# Nanobody variants against ribosomal protein bS6

An arginine stood out on one strand of the target, its long, charged side chain followed by a histidine, a leucine and two valines. The target was small ribosomal subunit protein bS6 from the Microgenomates group, and the binder was a 123-residue nanobody. All structures and binding effects here were computed, and none was measured.

Target sequence: MILFRAMRTYELVLILKNSLSEEKRKKLLESLKKTLGSLKVAKEEILGEKALAYPIKKEKSGYYYILSLEGETISLDFEKKLTVQEDILRHLVVRKK

Starting nanobody: DVQLVESGGGLVQPGGSLRLSCAASGFISSNYVMSWFRQAPGKEREFIGAIFWGDGLTYYADSEKGRFTISRDNSKNTLYLQMNSLRPEDTAVYYCAAIPGSGIIIEEYYQYWGQGTLVTVSS

The two are predicted to dock like this:
């Protein structure tokens, strides 16, 4: 009998440029989801616009998403996408379990 | 290089409070993310919360979010963890950690770690 490890859970906080249109935000989010590999989106919360303490890339506010992710590991493709995407002001991925 | 030193740990009774400090030496730029983790005996290291150094945005793990508060003092290059209403299950070694830039906040990716400070909650 092969024992499987318990599935890991992660939480992704995304802060996107508030100046993006809703259409562009949705397209960016969908393109990011395509890089998840073994991870699945278990929950998506849209927190919307929030003021930033300091401007980031000339933005005074950001557009916040929180995604609950389930699976084994963060893929390198996902990490790379988060790092290189100009329209992402900040990201935070933490392991919850 | 950045060096992190935690302090403020010790023995406390259930229901008590402690404030942990993480003093950073070296340059901490506005793009750093600093975090608190803890590890109880026999358990995996657990993320507590993070703060984006430049804008002060905080994010907390679901566990005990209302009992713990992360703050920072840029002038002292110091990260804080205020812990209230402590319970025996909060007994652990508490670590601060730092990673430059936006990034994946898991223990395998943190570039700088403190040595940890022990918090024991026992009557």

Numbering ran sequentially along each chain, without an antibody scheme. Each variant was made from the best nanobody so far, the incumbent, and compared with it.

## CDR2 and CDR3 side chains

Y59V shortened Tyr59 in CDR2, whose contacts were unknown because the starting design could not be placed reliably on the target. In the computational screen, it was predicted to leave binding about the same. The variant had no dependable pose either, so contacts explained nothing, and Tyr59 stayed.

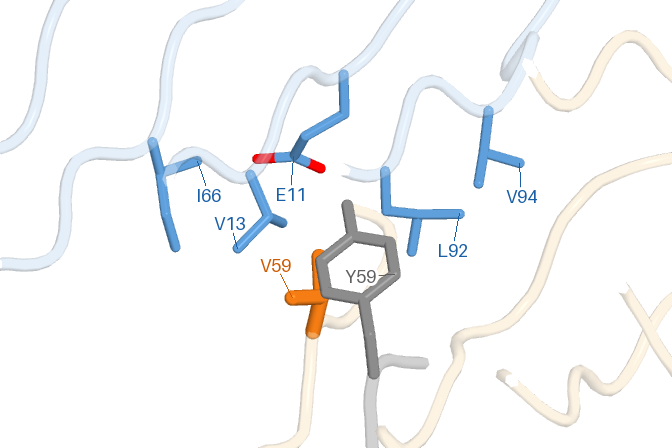
Y59V near target Glu11, Val13 and Leu92, with the old side chain gray, the new one orange and target residues blue. In every panel, a dashed line is a polar contact in that particular model; a bond that most other predictions lack is treated as absent in the text.

I105V trimmed Ile105 in CDR3, whose contacts were likewise unknown. Introducing it was expected to raise binding, and this variant became the incumbent. In the pose that emerged, Val105 rested against target Leu92 and Val94, and its backbone hydrogen-bonded to that of target Val93. The smaller side chain may have let the backbones pair.

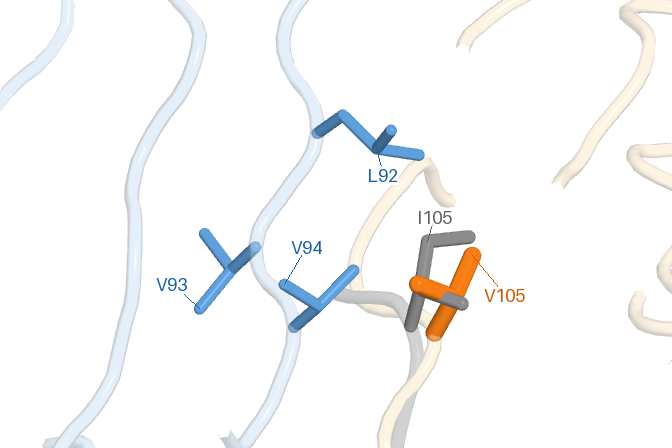
I105V beside target Leu92, Val93 and Val94.

Y59L replaced Tyr59, which now hydrogen-bonded to target Glu11 and lay against Val13 and Leu92. As modeled, it appeared to impair binding. The pose became uncertain, perhaps because leucine offered neither the flat ring nor the hydroxyl.

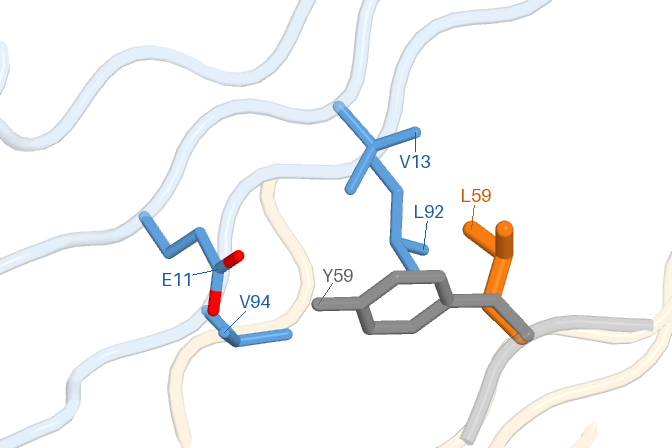
Y59L laid onto the earlier design's pose, near target Glu11, Val13 and Leu92.

D55S altered Asp55 in CDR2, which formed a salt bridge with target Arg90 and touched Ile56. The predicted effect was much weaker binding. No reliable pose remained, plausibly because neutral serine could not complement the arginine's charge.

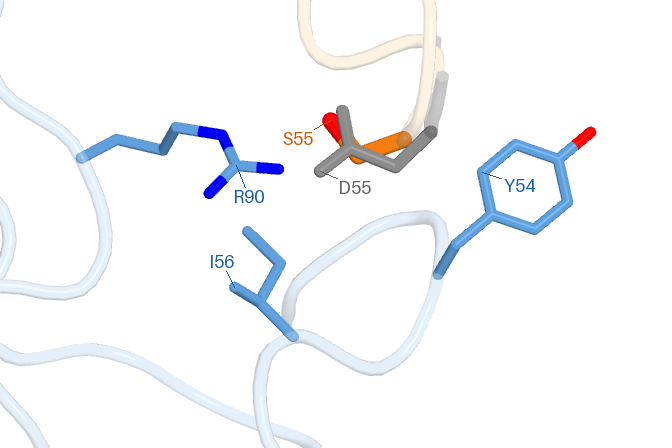
D55S laid onto the earlier design's pose, near target Tyr54, Ile56 and Arg90.

I106S changed Ile106 in CDR3, which sat against target Tyr10 and Ile74. With this modification, computed affinity fell. The variant could not be placed with confidence, and a small polar residue probably covered that hydrophobic patch poorly.

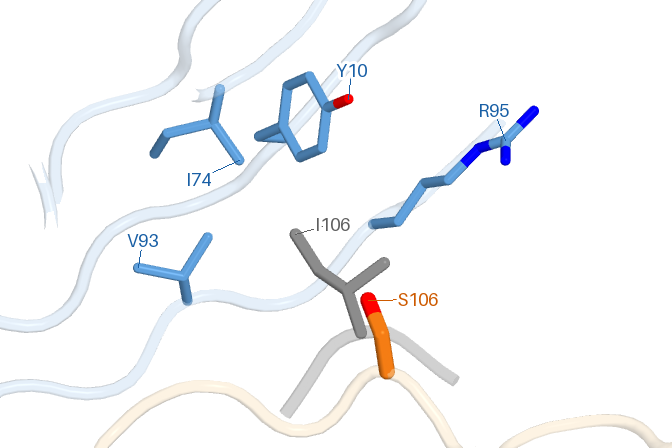
I106S near target Tyr10, Ile74 and Val93.

D55Y put an aromatic ring in place of Asp55, the partner of target Arg90 and Ile56. Set against this variant, the incumbent was predicted to be the better binder. The pose was again unresolved. Both a small and a large neutral replacement had lost ground, suggesting that the charge mattered.

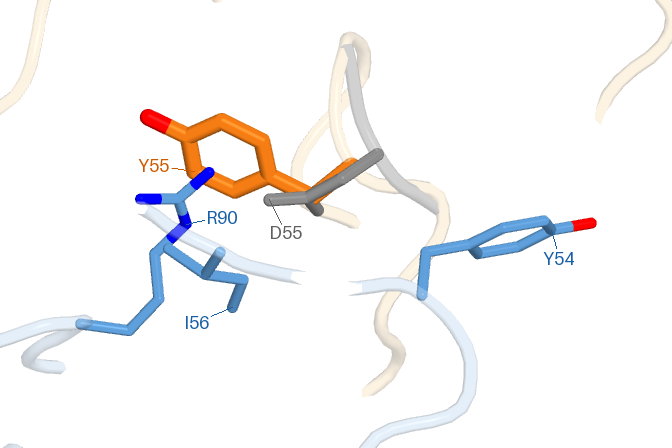
D55Y laid onto the earlier design's pose, near target Tyr54, Ile56 and Arg90.

F52Y added a hydroxyl to Phe52 in CDR2, which leaned on target Arg90. The screen predicted that it would weaken binding. Without a trustworthy pose, the contacts offered no explanation.

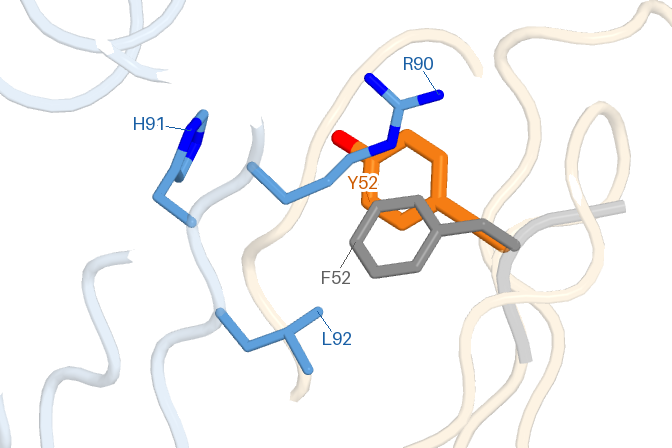
F52Y beside target Arg90, His91 and Leu92.

## Along the CDR3 loop

Y110M replaced Tyr110, which had no consistent contact with the target. Introducing it was predicted to raise binding greatly, and the incumbent became I105V+Y110M. Met110 made no lasting contact either. Elsewhere, binder Ile106 gained packing against target Val94 while binder Val105 lost it, and binder Tyr109 gained a hydrogen bond to the backbone of target Ile74. The effect was probably indirect, through the way the loop settled.

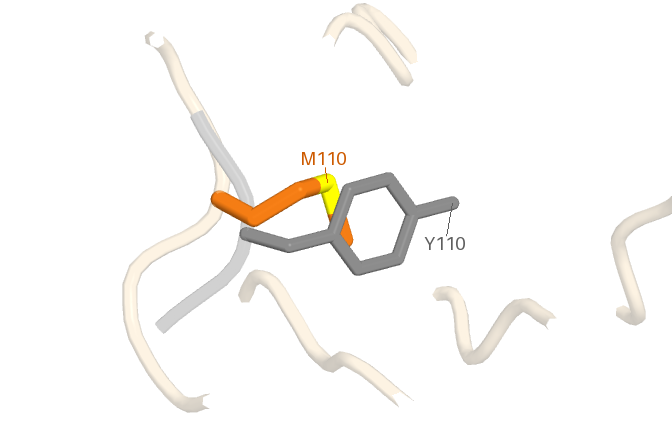
Y110M, with no target residue close enough to be drawn.

V105D put a charge at Val105, which touched target Leu92 and paired with the backbone of Val93. The expected effect was far weaker binding. No credible pose survived, consistent with the cost of burying a carboxylate against hydrophobic side chains.

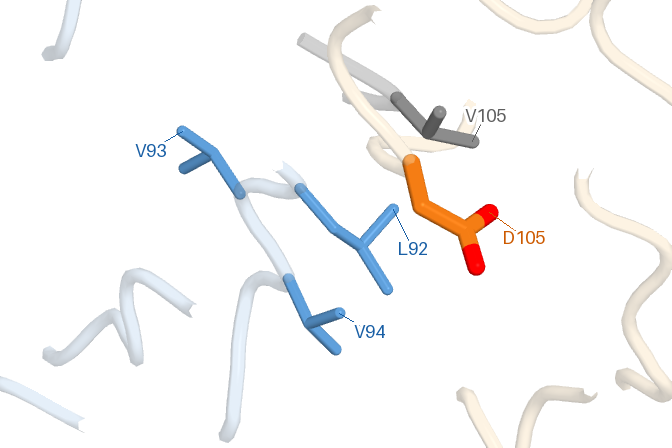
V105D beside target Leu92, Val93 and Val94.

Y109D replaced Tyr109, which lay against target Ile74 and Glu79 and hydrogen-bonded to the Ile74 backbone. With this change, modeled affinity fell sharply. Asp109 lost those interactions and brought a negative charge close to Glu79, probably adding repulsion.

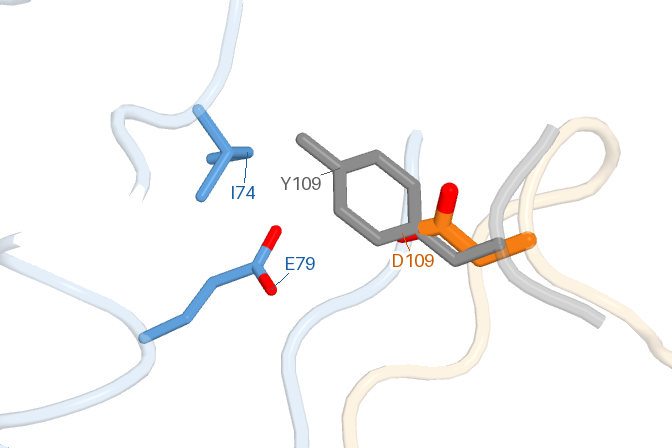
Y109D beside target Ile74 and Glu79.

S102L enlarged Ser102, which only grazed target Thr83 and His91. Of the two designs, the incumbent was predicted to bind better. Leu102 reached target Glu79, and the backbone hydrogen bond of binder Gly103 switched from His91 to Glu79. Binder Tyr109 traded Glu79 for target Leu76. The added bulk seemed to displace more useful contacts.

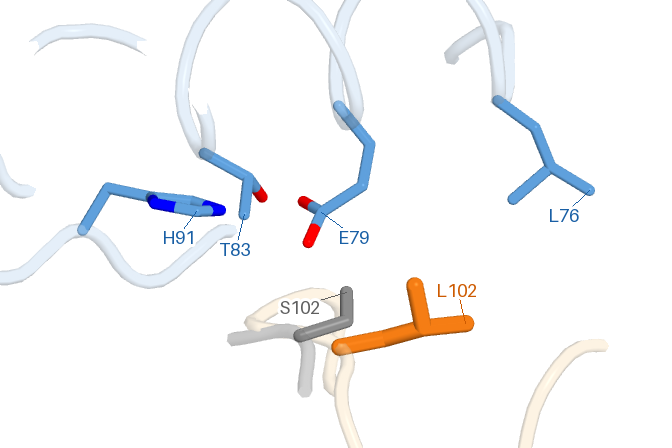
S102L near target Leu76, Glu79, Thr83 and His91.

G103L added a side chain at Gly103, whose backbone hydrogen-bonded to target His91 and the backbone of Val93. In the screen, it was predicted to weaken binding severely. The pose was no longer dependable, suggesting too little room for leucine where the chains met.

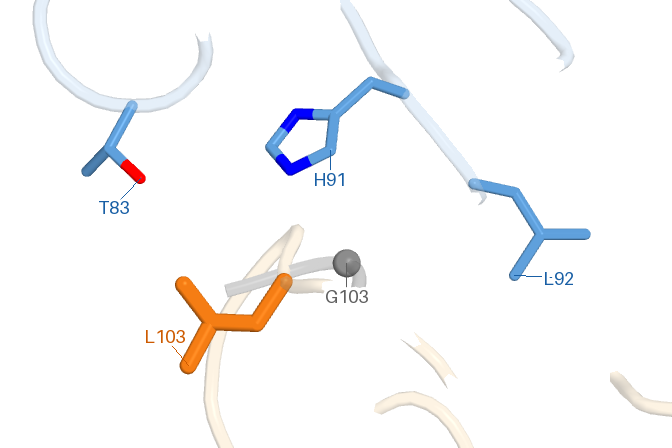
G103L near target Thr83, His91 and Leu92.

## CDR2 around target Arg90

F52M exchanged the ring of Phe52, now against both target Arg90 and Leu92, for a flexible chain. Introducing it was expected to lower binding. Met52 kept Arg90 but lost Leu92, so an aromatic ring may have filled this space better.

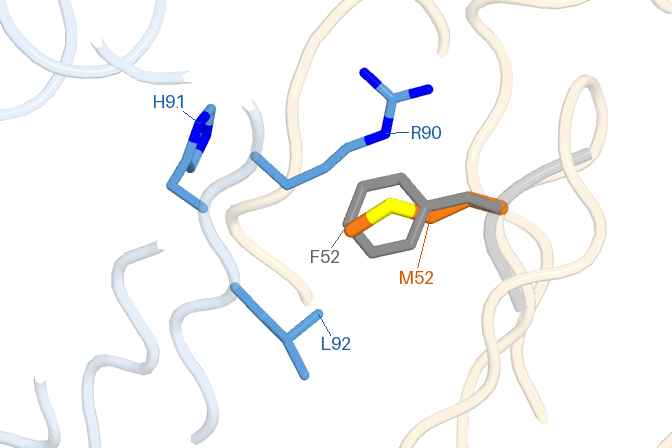
F52M beside target Arg90, His91 and Leu92.

F52Y was tried again, this time with Met110 present and Phe52 touching target Arg90 and Leu92. In this model, it appeared to leave binding essentially unaffected, and Phe52 stayed. Tyr52 kept Arg90 and hydrogen-bonded to the backbone of target His91, perhaps offsetting the lost Leu92 contact. Binder Asp55 gained contact with target Ile56, while framework Glu44 lost its salt bridge to target Arg95. The mutation's predicted effect thus depended on its background.

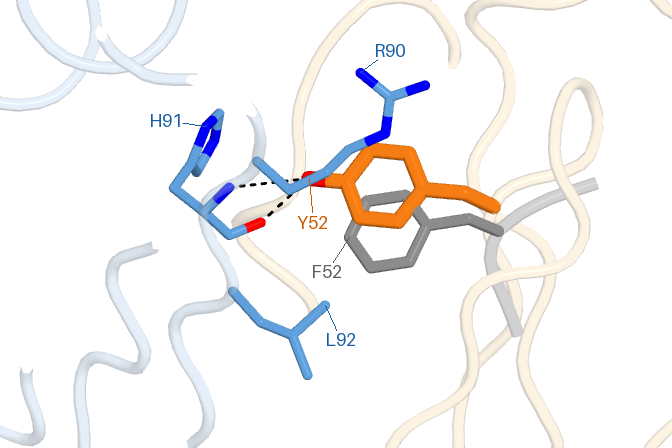
F52Y with target Arg90, His91 and Leu92.

L57V shortened Leu57, which brushed target Ile15, Tyr64 and Arg90. The predicted effect was stronger binding, and the mutation joined the incumbent. Val57 only skimmed Arg90, so the contacts did not explain the gain.

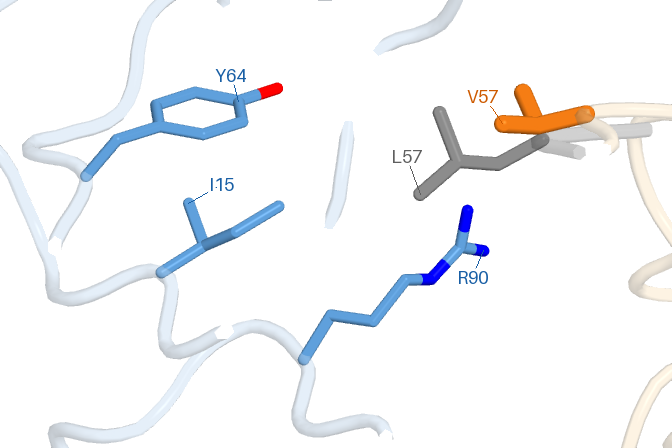
L57V near target Ile15, Tyr64 and Arg90.

## CDR3 between strand and helix

G103S placed a small polar side chain on Gly103, whose backbone bonded to target His91 and Val93. With the binder so modified, computed affinity fell. Ser103 kept the Val93 pairing, hydrogen-bonded to the His91 backbone and touched His91 and Leu92. However, binder Ile104 lost target Leu82, and binder Tyr109 lost target Glu79. As with leucine, a side chain here probably disturbed the loop's fit.

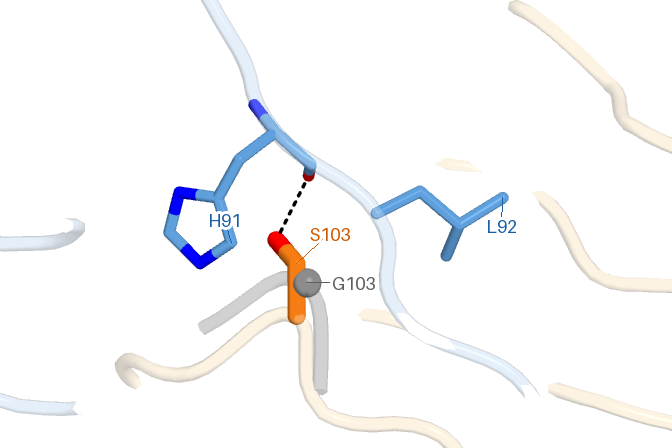
G103S beside target His91 and Leu92.

I104N put an amide in place of Ile104, which nestled among target Glu79, Leu82 and Val93. Against this variant, the incumbent was predicted to be much the better binder. Asn104 touched and hydrogen-bonded to Glu79 but lost Leu82 and Val93. Binder Ser102 also bonded to Glu79, binder Val105 regained target Val94, and binder Tyr109 lost its packing against target Ile74. The new polar bonds apparently could not repay the lost hydrophobic contact.

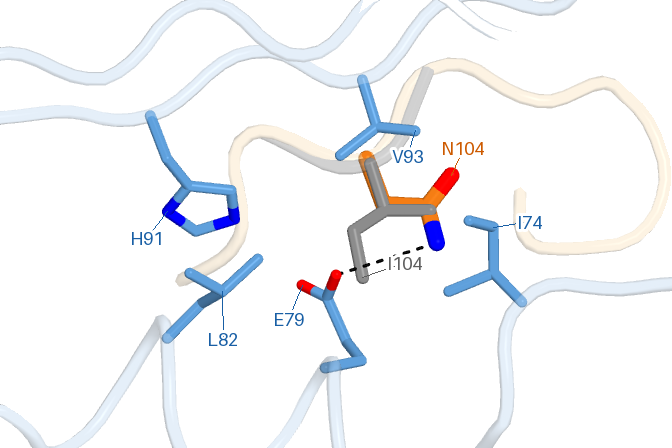
I104N among target Ile74, Glu79, Leu82 and Val93.

## The whole interface

The best design was L57V+I105V+Y110M. It had a confidently modeled interface and was predicted to bind far better than the start.

Final nanobody: DVQLVESGGGLVQPGGSLRLSCAASGFISSNYVMSWFRQAPGKEREFIGAIFWGDGVTYYADSEKGRFTISRDNSKNTLYLQMNSLRPEDTAVYYCAAIPGSGIVIEEYMQYWGQGTLVTVSS

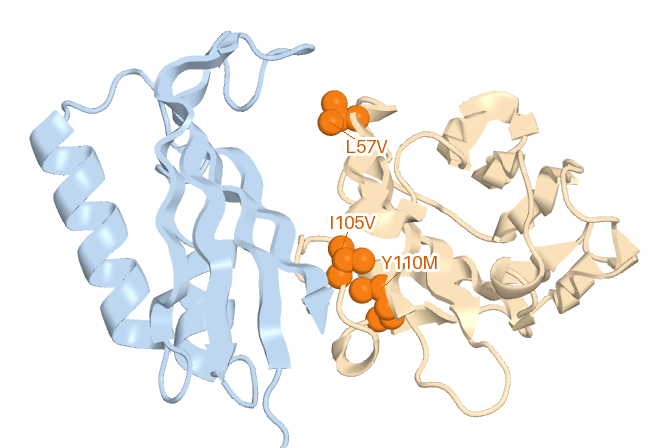
The final complex, with the target pale blue, the binder pale orange and side chains that differ from the start as orange spheres.

The predictions favored a CDR3 whose backbone paired with target Val93, using glycine at binder position 103 and a compact valine at 105. Around these they favored hydrophobic Ile104 against target Leu82, Ile106 against target Tyr10 and Ile74, and Tyr109 across target Ile74 and Glu79.

In CDR2, they favored a negative charge at 55 and an aromatic ring at 52, both facing target Arg90, with Tyr59 reaching target Glu11 and its hydrophobic neighbors. Val57 and Met110 were preferred despite little or no direct contact. The final model also held salt bridges from binder Glu44, Asp62 and Glu108 to target Arg95, Lys96 and Arg8, respectively, and set binder Phe47 against target Val94, although no variant tested these positions.

The predictions disfavored side chains at binder position 103, leucine's bulk at 102, polar or charged replacements at 104 to 106, and a negative charge at 109. They also argued against giving up the charge at 55 or the rings at 52 and 59.